A binder for this site on the mannitol operon repressor of Escherichia coli O6:H1 faced a mixed chemical problem. It had to cover a proline-rich loop and neighboring helices, where nonpolar side chains lay among charged and polar groups that are costly to remove from water. All structures and binding effects described here were computed, and none was measured.

Target sequence: MVDQAQDTLRPNNRLSDMQATMEQTQAFENRVLERLNAGKTVRSFLITAVELLTEAVNLLVLQVFRKDDYAVKYAVEPLLDGDGPLGDLSVRLKLIYGLGVINRQEYEDAELLMALREELNHDGNEYAFTDDEILGPFGELHCVAALPPPPQFEPADSSLYAMQIQRYQQAVRSTMVLSLTELISKISLKKAFQK

Starting minibinder, 94 residues: SSMLERALADPEFIRGIAEAVRRNEPMPDLKRRLAEAYDDAEERGGLTESDLEQLRPIFAILAQSRDPGVRQLGEQQVAYIDPLLKVHYRLSRR

The starting design met the target mainly through helix 5, with a smaller contribution from helix 3. It served as the current lead until displaced, and each mutant was made from, and compared with, the lead of the time.

Y38E+P83F+V87Q came out behind in the prediction. On helix 3, Glu38 kept the tyrosine's contact with target Met163 and added a salt bridge to Arg167. On helix 5, Phe83 reached target Pro148, while Gln87 hydrogen-bonded to target Asn37 and Ser174 but lost valine's contact with Val177. The new polar bonds may not have repaid the cost of shedding water, although no single mutation could be blamed.

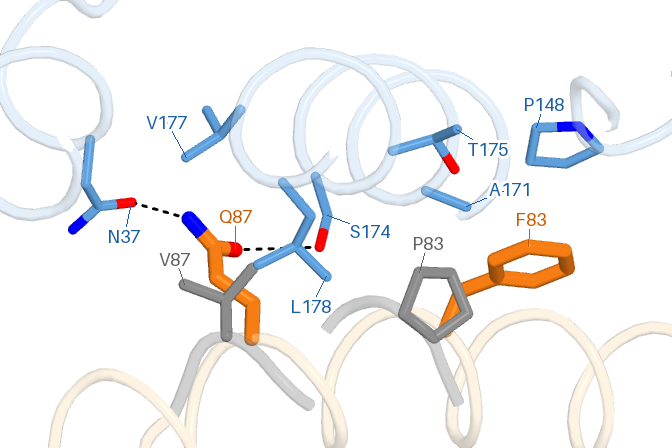
V87Q and P83F are shown near target Asn37, Pro148, Ser174 and Leu178, with old side chains gray, new ones orange and target residues blue. Only one of the repeated predictions is pictured each time, with dashes for its possible hydrogen bonds; some don't hold up in repeat predictions, and the text doesn't count them.

Q72K left predicted affinity about the same and was not kept. Lysine lay against target Gln152 as glutamine had, suggesting that this helix 5 position tolerated a positive charge.

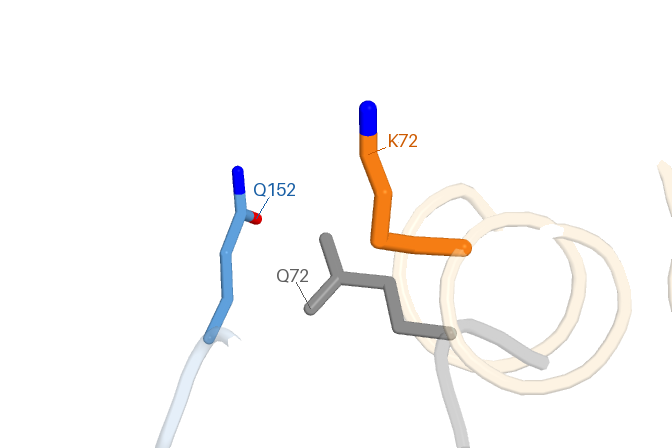
Q72K is shown beside target Gln152.

With K31A+Q72K+Y80R, predicted affinity fell sharply, and no reliable binding arrangement emerged. In the lead, Lys31 on helix 3 touched target Leu160. Tyr80 on helix 5 nestled among target Pro148, Arg167, Tyr168 and Ala171 and hydrogen-bonded to the Pro149 backbone. Since Q72K alone was neutral, suspicion fell on the other mutations, especially the exchange of an aromatic ring for a positive charge beside target Arg167.

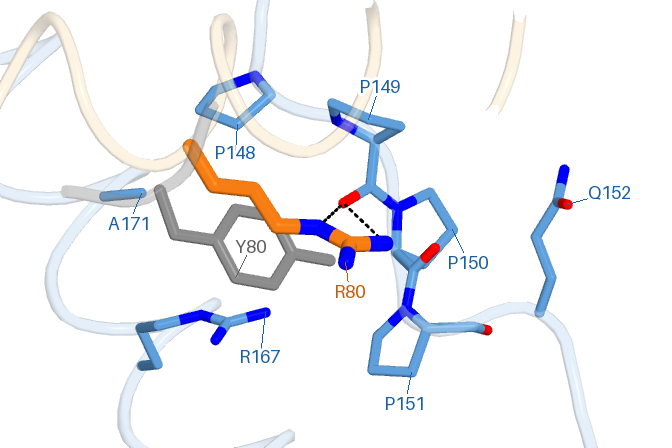
Y80R is shown with target Pro148 through Gln152, Arg167 and Ala171.

Q72Y finished level with the current lead in silico and was set aside. Tyrosine preserved the contact with target Gln152 and added a hydrogen bond to its backbone, perhaps only replacing one that water would otherwise supply.

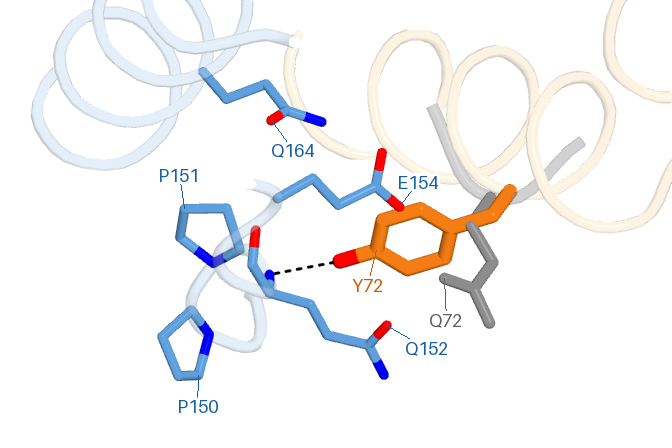
Q72Y is shown near target Pro151, Gln152 and Gln164.

Y38D+P83F+L84I underperformed badly in silico and could not be placed on the target with confidence. In the lead, Tyr38 had covered target Met163, while Pro83 and Leu84 together met target Gln170, Ala171 and Ser174. Disturbing both binder helices may have been too much, but the cause remained unresolved.

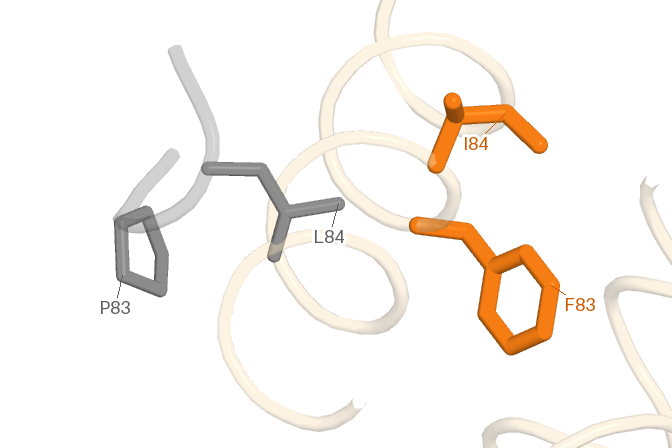
P83F and L84I are shown with the old binder overlaid on the new pose and no target residue close enough to draw.

Q72L+Y80R+R90W was expected to reduce affinity greatly. The mutant had no dependable pose, and its sequence lacked both the Tyr80 ring and Arg90, the helix 5 residue that had paired with target Glu29. Y80R was again a suspect, though not an isolated one.

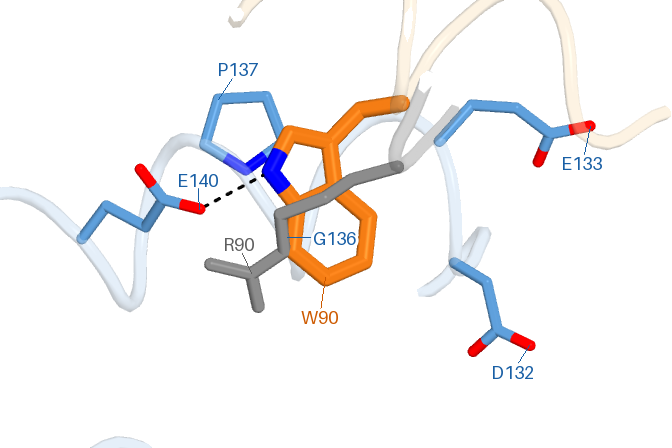
R90W is shown near target Asp132, Glu133, Pro137 and Glu140, with the old binder overlaid on the new pose.

L84D came out ahead in the prediction and became the current lead. Leucine had rested against target Gln170 and Ala171, whereas aspartate formed a salt bridge with target Arg167 and a hydrogen bond with Ser174. Because this was a single mutation, the credit was clear. A carboxylate probably suited this spot because both a positive charge and a hydroxyl donor lay within its reach.

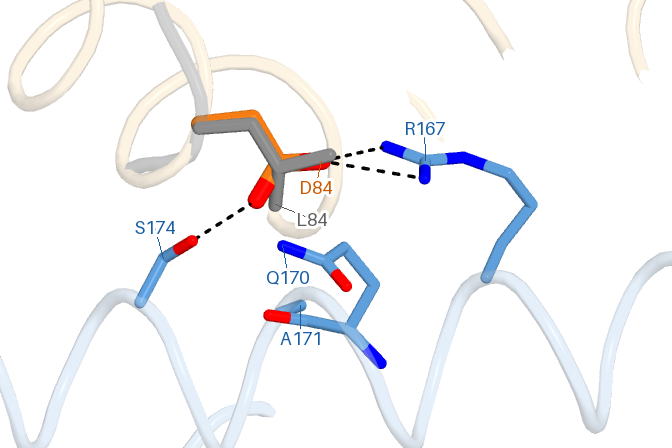
L84D is shown among target Arg167, Gln170, Ala171 and Ser174.

When K31L+D39L was added, predicted affinity rose markedly, and both mutations were carried forward. In the lead, Lys31 only grazed target Asp157 and Leu160, and Asp39 had no steady partner. Leu31 now settled against target Leu160, and Leu39 against target Ser159 and Ala162. Between them, binder Arg32 gained a salt bridge to target Asp157. Replacing two poorly engaged charges with nonpolar surface apparently seated helix 3 more closely, although each leucine's share was unknown.

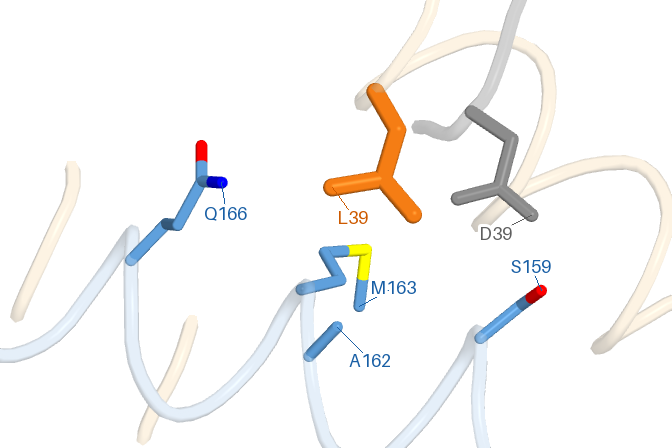
D39L is shown near target Ser159, Ala162, Met163 and Gln166.

Y80R+I81A came out far behind the current lead in the prediction. The binder shifted, leaving Arg80 away from the tyrosine's niche and near the like charge of target Lys40. Ala81 met target Leu33 and Asn37, whereas Ile81 had brushed target Arg167. Every mutant containing Y80R had fared very poorly, consistent with Tyr80 acting as an anchor.

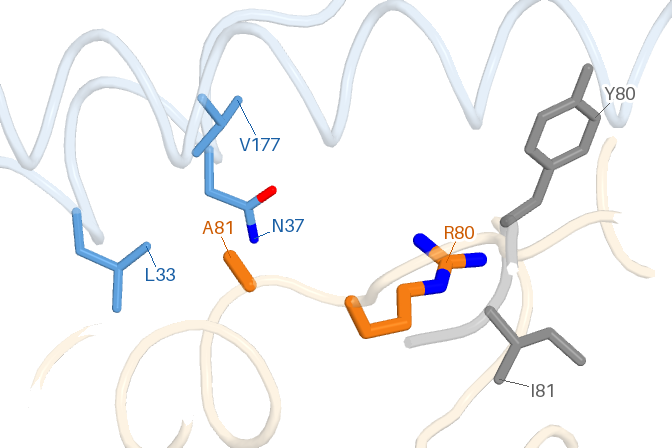
Y80R and I81A are shown with target Leu33, Asn37 and Val177, with the old binder overlaid on the new pose.

R32Y+Q76M+Y80M underperformed in silico. Tyr32 touched target Ser159 but gave up arginine's salt bridge to Asp157. On helix 5, Met76 lay against target Pro149 and Pro150, which glutamine had only skimmed. Met80 still met target Arg167, Tyr168 and Ala171, but lost the Pro148 contact and, having no hydroxyl, the hydrogen bond to Pro149. The losses at either binder position 32 or 80 could have explained the decline.

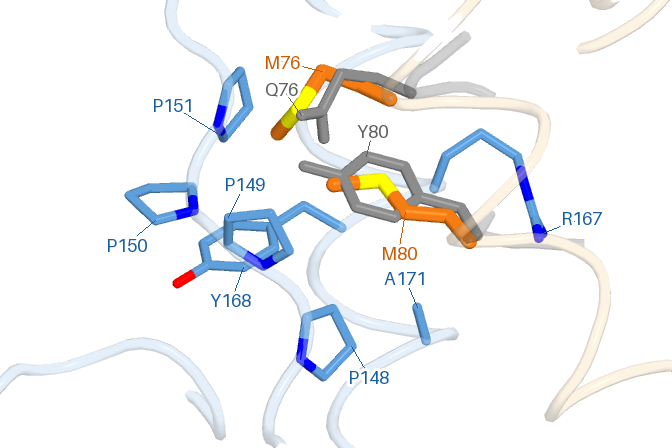
Y80M and Q76M are shown with target Pro148 through Pro151, Arg167, Tyr168 and Ala171.

For Y38R+G69I, predicted affinity fell steeply, and the pose became uncertain. Tyr38 had contacted target Met163, Gln166 and Arg167, while Gly69 on helix 5 only just reached target Phe153. Arginine may have been repelled by target Arg167, or isoleucine may have crowded a space suited to glycine.

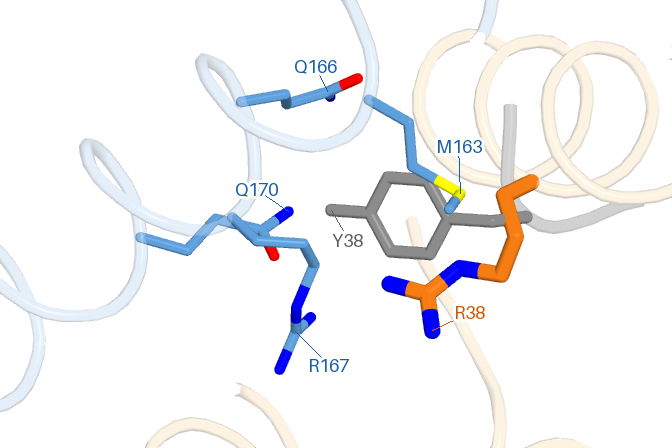
Y38R is shown near target Met163, Gln166, Arg167 and Gln170.

Y38I+Q76D+K86E was expected to reduce affinity severely, and it yielded no trustworthy complex. It removed the Tyr38 ring, put an acid at the lightly engaged position 76 and reversed the charge of Lys86, which had leaned from helix 5 onto target Leu178. There were no reliable new contacts to explain the loss.

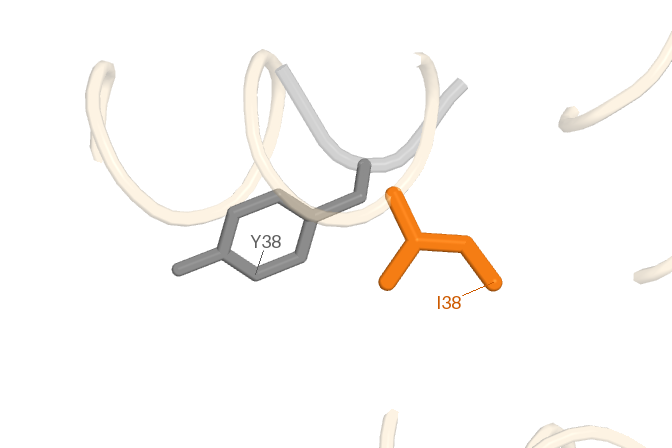
Y38I is shown with the old binder overlaid on the new pose and no target residue within drawing distance.

Y38I+Q76D+P83I slightly outperformed the current lead in silico and replaced it. Ile38 retained contact with target Met163 and Arg167, though not Gln166, and Asp76 hydrogen-bonded to the backbone of target Gln152. Ile83 kept proline's contact with target Ser174 and traded Ala171 for Pro148. Removing a proline may also have steadied helix 5. Since Y38I and Q76D were tolerated here, K86E became the likeliest cause of the preceding loss, unless Ile83 was compensating for them.

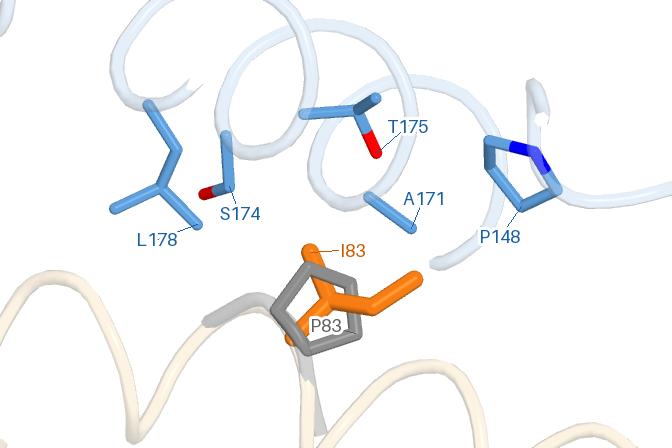
P83I is shown near target Pro148, Ala171, Ser174 and Leu178.

E36N made no appreciable difference to predicted affinity and was not retained. Asparagine on helix 3 hydrogen-bonded to target Ser159, which glutamate had scarcely touched. As with Q72Y, an extra hydrogen bond was not enough to improve the design.

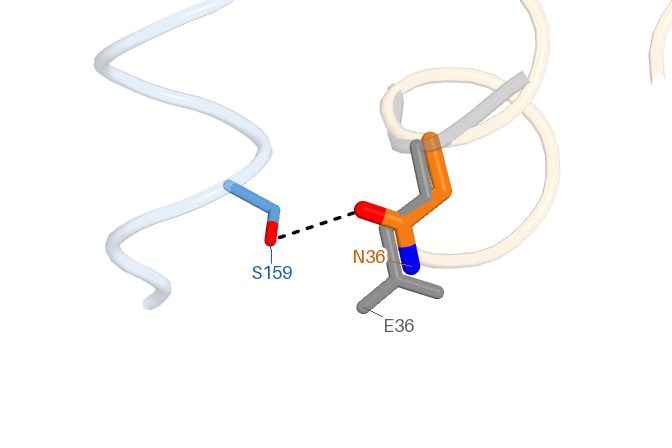
E36N is shown beside target Ser159.

L39S+E42D+I83L came out about even in the prediction, so the lead stood. Ser39 lost most of leucine's packing against target Ser159, Ala162 and Met163. Asp42 on helix 3 preserved glutamate's salt bridge to target Arg167, and Leu83 kept target Pro148 but lost Ser174. New contacts, including binder Leu73 against target Phe153, may have offset the losses, or Leu39 may have mattered less than Leu31.

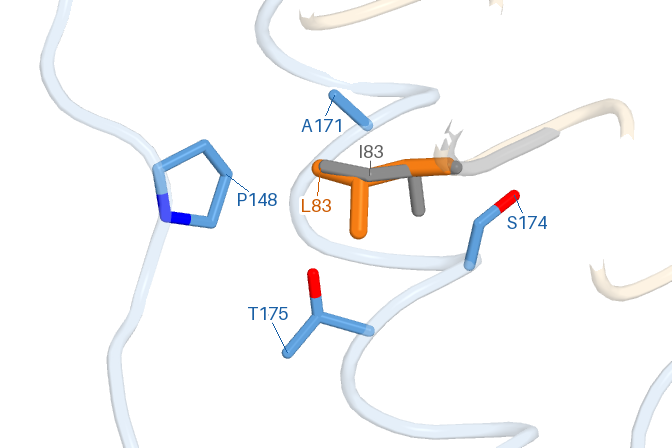
I83L is shown near target Pro148, Ala171, Ser174 and Thr175.

The best design overall carried K31L+Y38I+D39L+Q76D+P83I+L84D. It came out far ahead of the start in the prediction, with a confidently modelled interface.

Final sequence: SSMLERALADPEFIRGIAEAVRRNEPMPDLLRRLAEAILDAEERGGLTESDLEQLRPIFAILAQSRDPGVRQLGEDQVAYIDIDLKVHYRLSRR

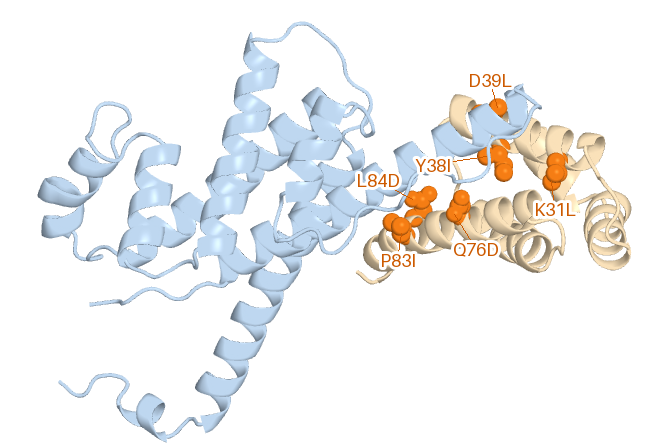
The final complex is shown with the target pale blue, the binder pale orange and the side chains that differ from the start as orange spheres.

Taken together, the predictions favored a binder that paired nonpolar packing with a few well-placed charges. On helix 5, they favored tyrosine at position 80, spanning the target's proline-rich loop and adjacent helix, and aspartate at 84, engaging target Arg167 and Ser174. Nonpolar residues at binder positions 83, 87 and 91 extended the interface across target Pro148, Val177, Leu178 and Leu33. On helix 3, they favored a nonpolar face at 31, 38 and, less certainly, 39, covering target Leu160 through Met163, with binder Arg32 paired to target Asp157 and an acid at 42 paired to target Arg167.

Binder positions 36 and 72 tolerated single substitutions, but extra hydrogen bonds there brought no predicted gain. The predictions argued against replacing binder Tyr80, especially with arginine, and more tentatively against a charge at 38 or glutamate at 86, although all of these were tested only alongside other mutations.